Recognition of a Streptomyces McjB protein by a helical minibinder

A phenylalanine on a short helix marks the site studied here, between a proline-bearing loop and the leucines of nearby strands. It belongs to the target, a microcin J25-processing protein McjB C-terminal domain-containing protein from Streptomyces sp. MZ04. All structures and outcomes below were computed, so every statement about binding is a prediction and not a measurement.

Target sequence: MIRALAAAVRLRACTTEQLIAHTEHPLRRTNHRRPPITALRLAYRLASGYTPPFKENAAIVAALRAGGWPARLALGADPVPDHSGRRHLHAWIELDDQPIATSLPAHTYLADLTRFPPT

Starting binder, 71 residues: MSKLEKIEDEEAKLMFKVILTRLAKKLGQPSFVEKVKKSDLSVDKYDKILDKYLEEGKGNPNYVFDEADLD

This is the structural model for those sequences.
Amino acid sequence: MIRALAAAVRLRACTTEQLIAHTEHPLRRTNHRRPPITALRLAYRLASGYTPPFKENAAIVAALRAGGWPARLALGADPVPDHSGRRHLHAWIELDDQPIATSLPAHTYLADLTRFPPT
Amino acid sequence: MSKLEKIEDEEAKLMFKVILTRLAKKLGQPSFVEKVKKSDLSVDKYDKILDKYLEEGKGNPNYVFDEADLD
Repeated sequence: MIRALAAAVRLRACTTEQLIAHTEHPLRRTNHRRPPITALRLAYRLASGYTPPFKENAAIVAALRAGGWPARLALGADPVPDHSGRRHLHAWIELDDQPIATSLPAHTYLADLTRFPPT
Repeated sequence: MSKLEKIEDEEAKLMFKVILTRLAKKLGQPSFVEKVKKSDLSVDKYDKILDKYLEEGKGNPNYVFDEADLD
């Protein structure tokens, strides 16, 4: 937990691309405790101010991984465009191949578009 | 256009570029990857490229991204 919270504060200066690169680092050691996602989200928001949801979720994944949780950042798109022809994109956090700490939409995501780190 | 809307527009562009880059890497298309990285298109243009992939290319290991779409 302390390592993950410290990482969340350090990561406030990173660009989204730098945060994604941080997800590629190997885990130091696997953490089996409950992931402190709410505390990390709050700590990052307090440290960084307004942050778009994609960047925020990338930062939380990087912080969880720094704390030893094998989290991944998943990106997907709605299966069909909206009435204006725009396809909505989504970013969410996965742990043990399961979405966590998200209000999942009712529609199906294309979760296999990409993940960071990949597997 | 507000500052918030501009920030959200730039994040959407980045998400599209990140997704397209990873899809093209997975398909072994480094020329398209480099062109995406250098591009600065509207969100709508990136969306059209992704839509084409989702309609024609998902589940097709031989799909080829069209570099002309990035013009």

The binder's first helix ran from the target's Y50 and P52, past that phenylalanine, F54, to L75, L89, L113 and F116. Its third helix faced a target loop bearing R86 and R87. Each mutant was made from the best design so far, and all mutations were in the binder.

The first mutant, E11D+V18T+R22Q, altered the first helix. E11 had hydrogen-bonded to the target's T16 and touched P52, V18 had rested on I20 and F116, and R22 on T114, F116 and P118. The modelled hold on the target was firmer, and all three mutations were carried forward. D11 hydrogen-bonded to the backbone of the target's F54 and K55, T18 met F54, L75 and F116, and Q22 kept T114 and F116. A short carboxylate is well suited to accepting bonds from backbone amides, which may explain the gain, although no mutation was tested alone.

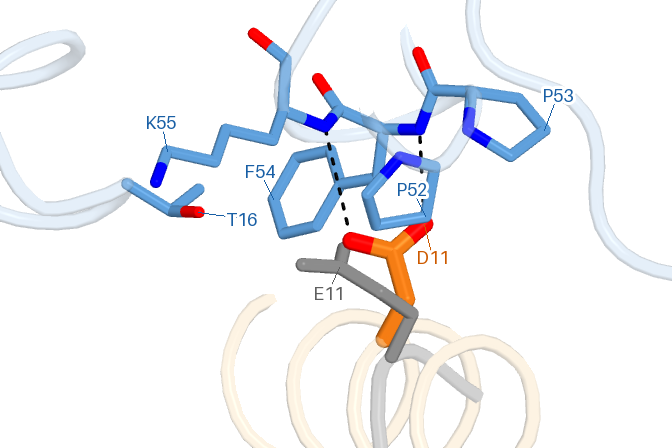
E11D beside the target's T16, P52, F54 and K55, with the old side chain gray, the new one orange and target residues blue. Here and below, any dashes link polar atoms that lie close in one sampled model; the text follows the consensus of the predictions, so the two can differ.

In K26R+D47N+K58Y, the replaced lysines had only grazed the target, K26 at L113 and K58 at A111 and D112, while D47 had bonded to the backbone of R87. As a predicted binder, the mutant ranked alongside the best design so far, and it was set aside. R26 bonded to the backbone of the target's D112 and L113, Y58 lay on D112, and N47 preserved the bond to R87. The added contacts brought no evident benefit.

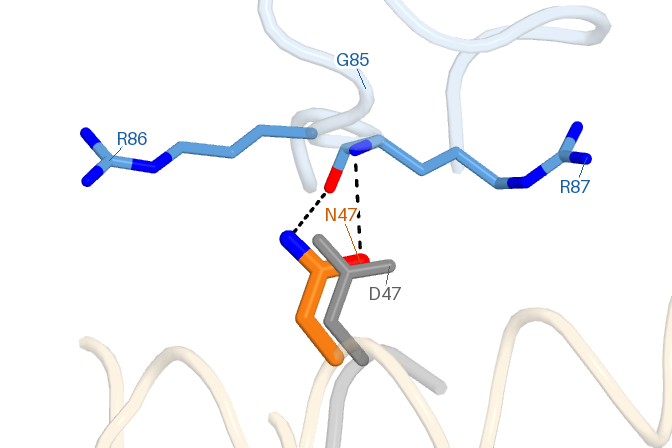
D47N beside the target's G85, R86 and R87.

E8T+I19E+L50F replaced a hydrogen-bond partner of the target's Y50, an isoleucine lying against L75, L89 and L113, and a leucine touching L113. The predicted association weakened greatly, and no reliable bound arrangement emerged. Burying a carboxylate among three leucines is a plausible cause, since it would shed water without finding a polar partner, but the other mutations may have contributed.

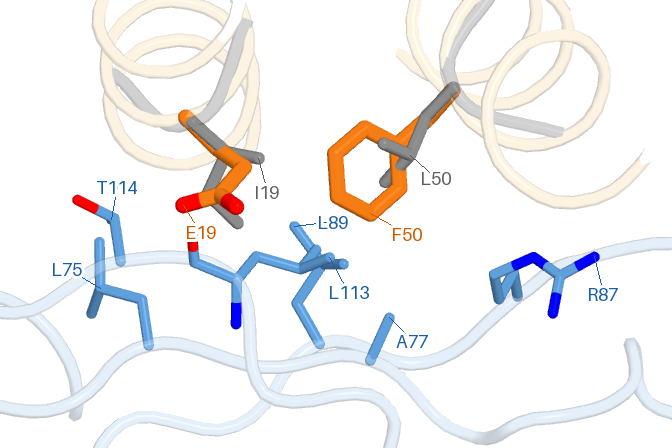
I19E and L50F laid onto the earlier design's pose, near the target's L75, R87, L89 and L113.

D11I+D51E+K58R changed the aspartate bonded to the target's F54 and K55 backbone, another paired with R87, and the peripheral K58. This mutant was expected to bind far less avidly than the best design so far, and it could not be placed with confidence. Two of the mutations conserved charge, so suspicion fell on I11, whose side chain cannot form hydrogen bonds.

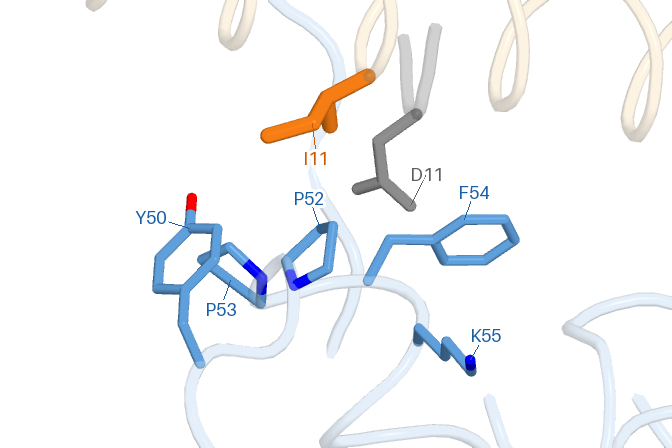
D11I beside the target's P52, P53, F54 and K55.

In M15V+D47E+E55L, the original methionine had spanned the target's F54, L75 and L89, D47 had bonded to R87, and E55 had brushed it. The mutations appeared to impair modelled binding severely. V15 reached only F54, E47 lost the backbone bond, and L55 found no steady partner. The binder also shifted, giving up contacts with the target's Y50 and P52. Valine was probably too short to bridge the hydrophobic patch.

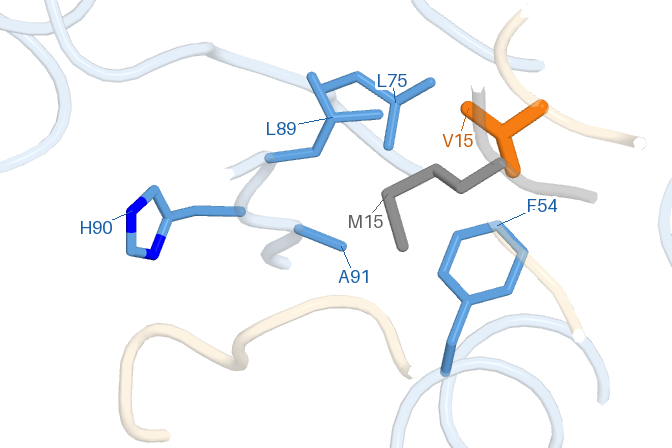
M15V beside the target's F54, L75 and L89.

L14N+L54E+K58W replaced K58 and two leucines, of which L14 had lain on the target's T16, E17 and F54, and L54 on R87. The computed hold was much looser, with no dependable binding geometry. Making both leucines polar may have removed needed nonpolar cover, though the bulky tryptophan could not be excluded as a cause.

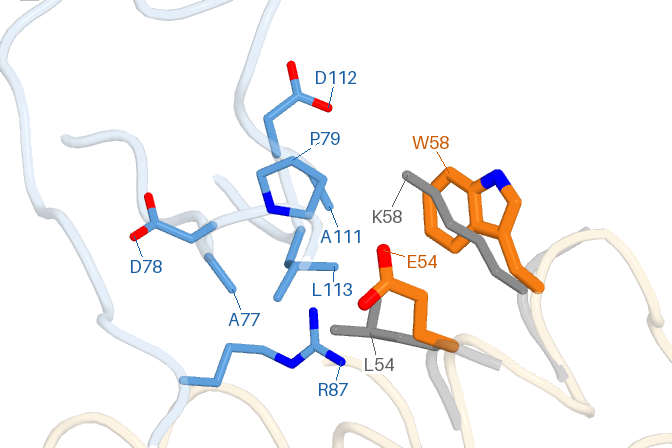
L54E and K58W laid onto the earlier design's pose, near the target's R87, A111 and D112.

Q22E+K26R+E55S changed the glutamine resting on the target's T114 and F116, along with two residues that skimmed L113 and R87. The prediction placed it level with the best design so far, which was retained. E22 kept both contacts, R26 bonded to the target's L113 backbone, and S55 made no lasting contact. Position 22 seemed to tolerate a charge, perhaps because its contacts depended on the side chain's length more than its tip.

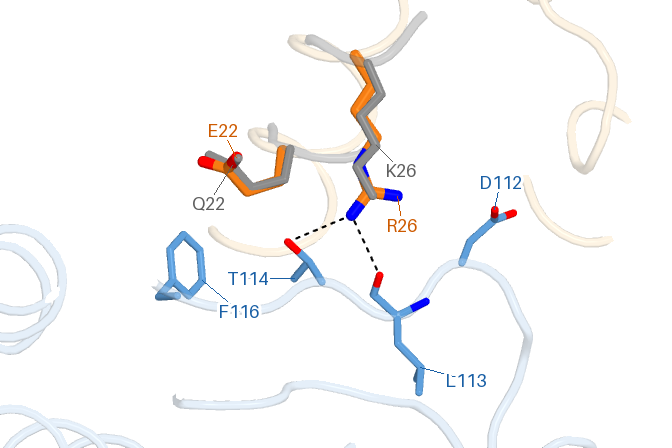
Q22E and K26R beside the target's L113, T114 and F116.

I7T+D11G+D47E altered an isoleucine touching the target's Y50 and P52 and the two aspartates bonded to target backbone. The modelled association became much weaker. T7 kept its contacts and E47 even added a salt bridge to the target's R86, but G11 scarcely reached F54. The lost bonds at position 11 offered the likeliest explanation, possibly compounded by glycine's tendency to loosen a helix.

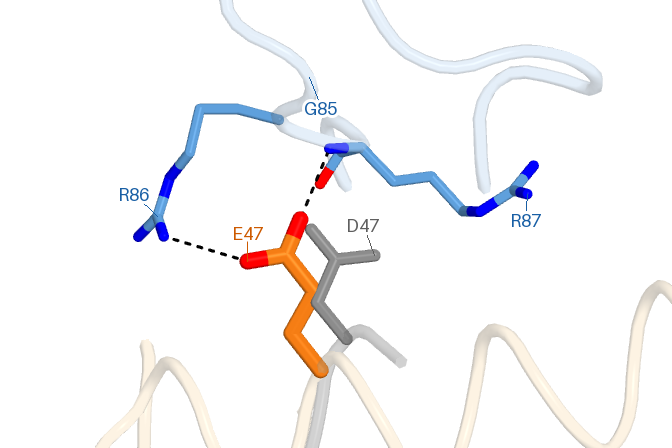
D47E beside the target's G85, R86 and R87.

In K26R+D47N+E55K, the old K26 and E55 had lightly touched the target's L113 and R87, respectively, and D47 had bonded to the R87 backbone. The mutant was predicted to bind more avidly, and all three mutations entered the best design so far. R26 bonded to both the target's L113 backbone and T114, N47 kept its bond and lay against R86, and the binder's K55 grazed P81 and R87. The T114 bond may have helped. However, K26R and D47N had given no gain alongside K58Y, and the slight contacts of the new lysine did not explain the difference.

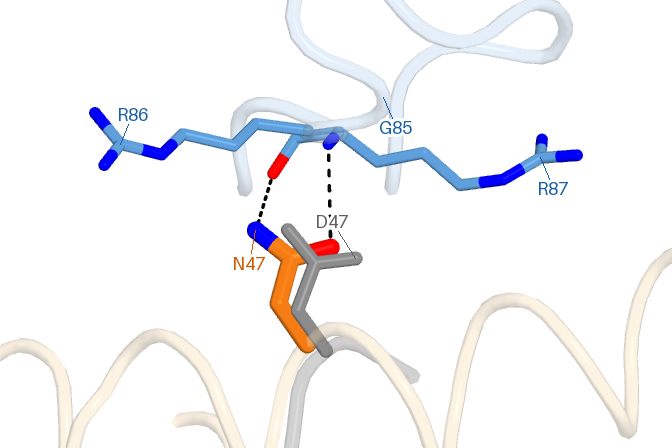
D47N beside the target's G85, R86 and R87.

D11N+F16R+L50F replaced the aspartate at the target's F54 and K55 backbone, a phenylalanine on L89 and the leucine on L113. Computed binding appeared to suffer greatly. R16 gained a bond to the target's R87 backbone and F50 met A77 and R87, but N11 bonded only to F54, and the binder's L14 lost E17 and F54. Asparagine has one accepting oxygen where aspartate has two, which may have unsettled this end of the interface.

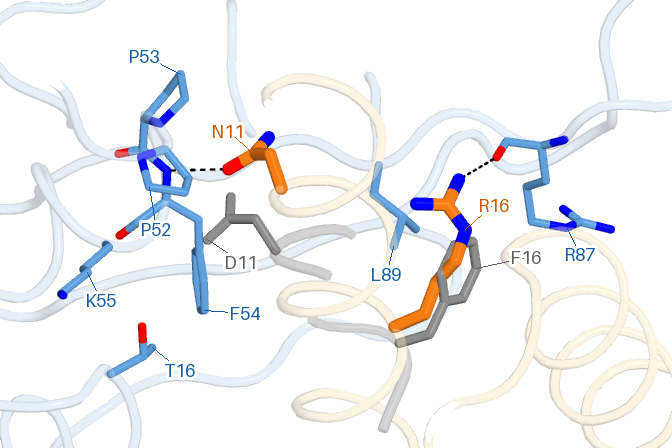
D11N and F16R beside the target's F54, K55, R87 and L89.

R26I+D51E+K55D changed the arginine bonded to the target's L113 and T114, the aspartate paired with R87, and the lysine near P81. The predicted hold was looser than that of the best design so far. E51 maintained the salt bridge, whereas I26 and D55 had no steady partners. Loss of the arginine's hydrogen bonds was the most apparent cost.

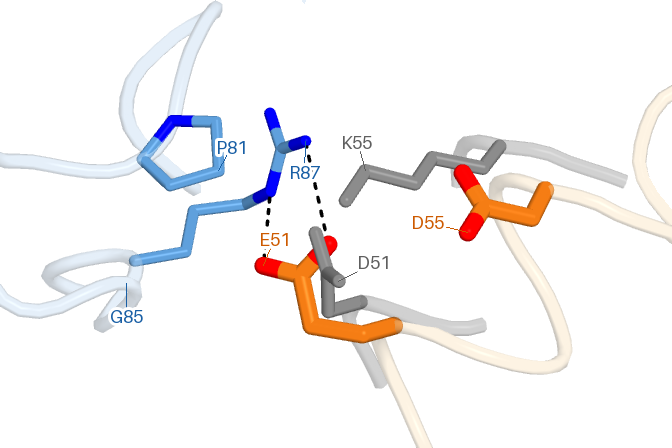
D51E and K55D beside the target's P81, G85 and R87.

M15F+T18I+Q22S altered three central residues. M15 had touched the target's F54, L75 and L89, T18 had touched F54, L75 and F116, and Q22 had touched T114 and F116. The mutant ranked below the best design so far in predicted binding. F15 extended to the target's H90 and A91, I18 exchanged L75 for I20, and S22 bonded to T114 but left F116. The binder's D11, though unchanged, lost both backbone bonds, suggesting that added bulk had nudged the helix out of position.

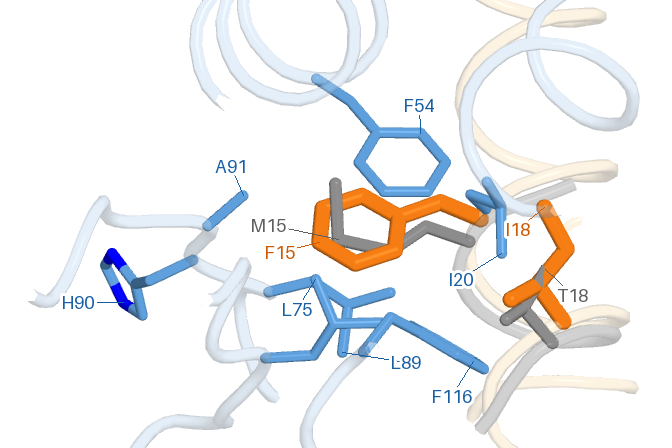
M15F and T18I beside the target's I20, F54, L75, L89 and F116.

I19K+R26E+N47D replaced the isoleucine among the target's three leucines, the arginine at L113 and T114, and the asparagine at R86 and R87. The computed association weakened sharply, leaving no trustworthy model of the complex. D47 had been tolerated earlier, so the likelier causes were the loss of R26 and, as with glutamate before, a charge at the hydrophobic position 19.

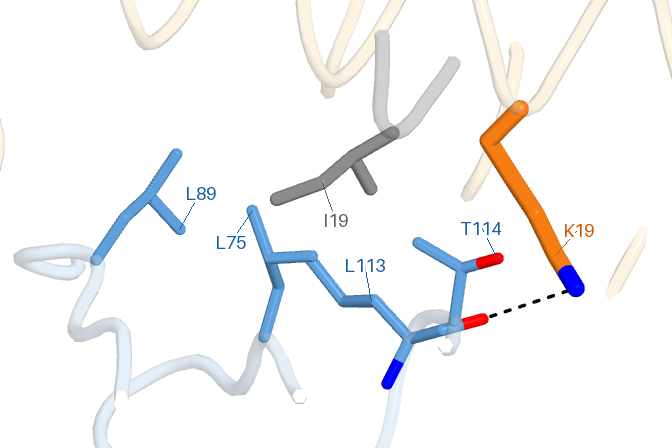
I19K beside the target's L75, L89 and L113.

In I7L+M15K+L54N, the original residues had lain on the target's P52, on F54, L75 and L89, and on R87 and A111, respectively. The mutant was expected to bind about as well as the best design so far, and it was not adopted. L7 touched the target's T51 and P52, and N54 bonded to D112. K15 kept all three of methionine's partners and bonded to the L89 backbone. Its long, flexible chain probably mimicked methionine while the amine found a polar partner.

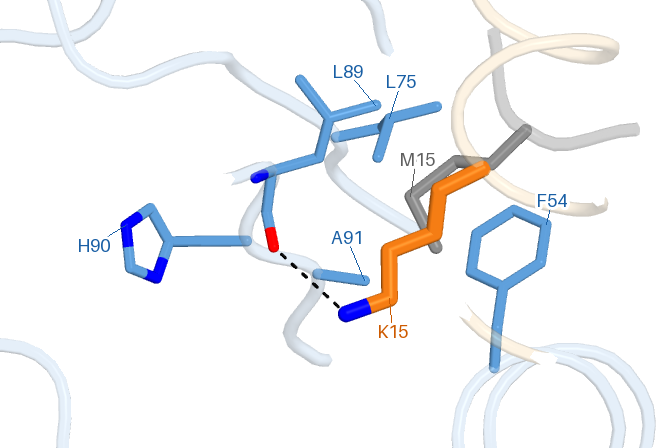
M15K beside the target's F54, L75, L89 and H90.

D11F+F16Y+K55E changed the backbone-bonded aspartate, the phenylalanine on the target's L89, and the lysine skimming P81 and R87. Modelled binding appeared greatly impaired. Y16 bonded to the target's R87 backbone and E55 formed a salt bridge with that arginine, but F11 merely rested on the target's P52 and K55. The new polar contacts apparently could not replace those lost at position 11.

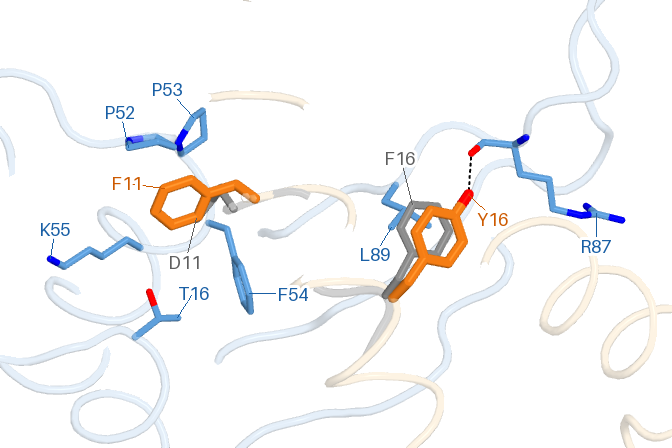
D11F and F16Y beside the target's P52, F54, K55, R87 and L89.

D11E+R26E+D44E put glutamate in place of residues that had bonded to the target's F54 and K55, to L113 and T114, and to R86, respectively. The hold was predicted to be looser. E11 kept only the F54 backbone bond, E26 hardly met T114, and E44 lost the salt bridge. Each position gave up a polar interaction, so the decline may have been shared among them.

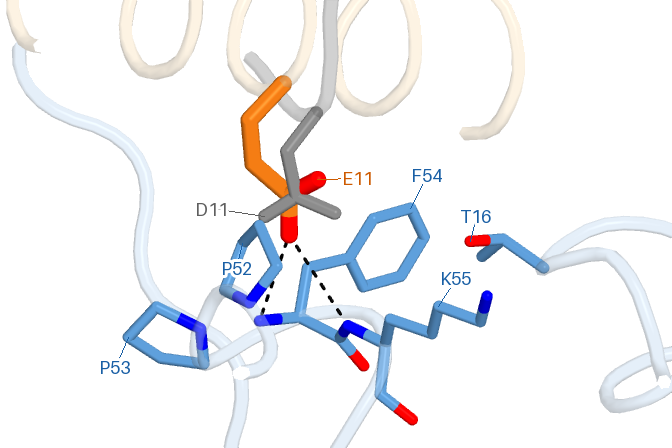
D11E beside the target's P52, F54 and K55.

I7F+N47E+K58I replaced the isoleucine on the target's P52, the asparagine at R86 and R87, and the lysine grazing A111. Its predicted binding ranked far below that of the best design so far. F7 moved from P52 to Y50, I58 made no steady contact, and the binder's R26 lost its bond to T114. E47 kept the backbone bond and formed a salt bridge with the target's R86. These modest changes did not readily explain so large a decline.

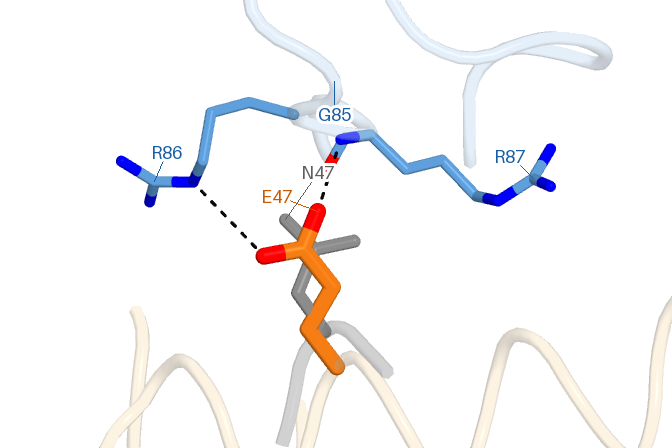
N47E beside the target's G85, R86 and R87.

The best design overall was E11D+V18T+R22Q+K26R+D47N+E55K. It had a confidently modelled interface and was predicted to bind far better than the starting design.

Final binder: MSKLEKIEDEDAKLMFKTILTQLAKRLGQPSFVEKVKKSDLSVDKYNKILDKYLKEGKGNPNYVFDEADLD

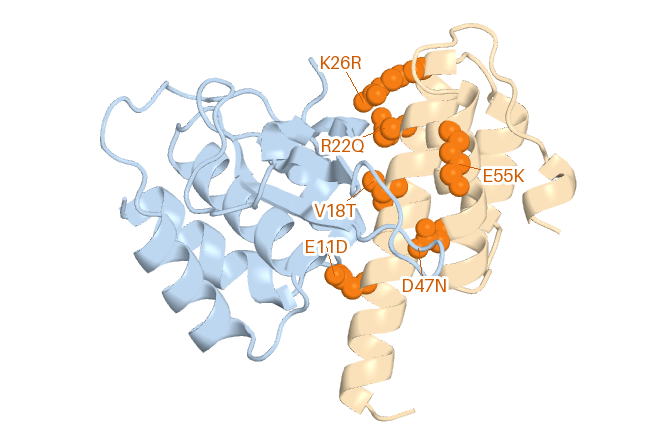
The final complex, with the target pale blue, the binder pale orange and side chains that differ from the start as orange spheres.

Since mutations always came in groups, the preferences of single positions remain inferences. The predictions most consistently favored aspartate at binder position 11, bonded to the backbone of the target's F54 and K55. Every mutant that replaced it fared worse, and glutamate was the least costly substitute. Over the target's hydrophobic patch, they favored leucine at 14, a long, flexible chain such as methionine or lysine at 15, a small threonine at 18 and an uncharged isoleucine at 19. Toward the target's L113, T114 and F116, glutamine or glutamate served at 22, with a hydrogen-bonding arginine at 26. The target's arginine loop was best met by asparagine at 47 and aspartates at 44 and 51.

The predictions disfavored charge at binder position 19, short or bulky residues at 15, phenylalanine at 50 and glutamate at 47. Extra bonds to the target's R86 and R87 did not rescue mutants that had lost the backbone bonds beside F54.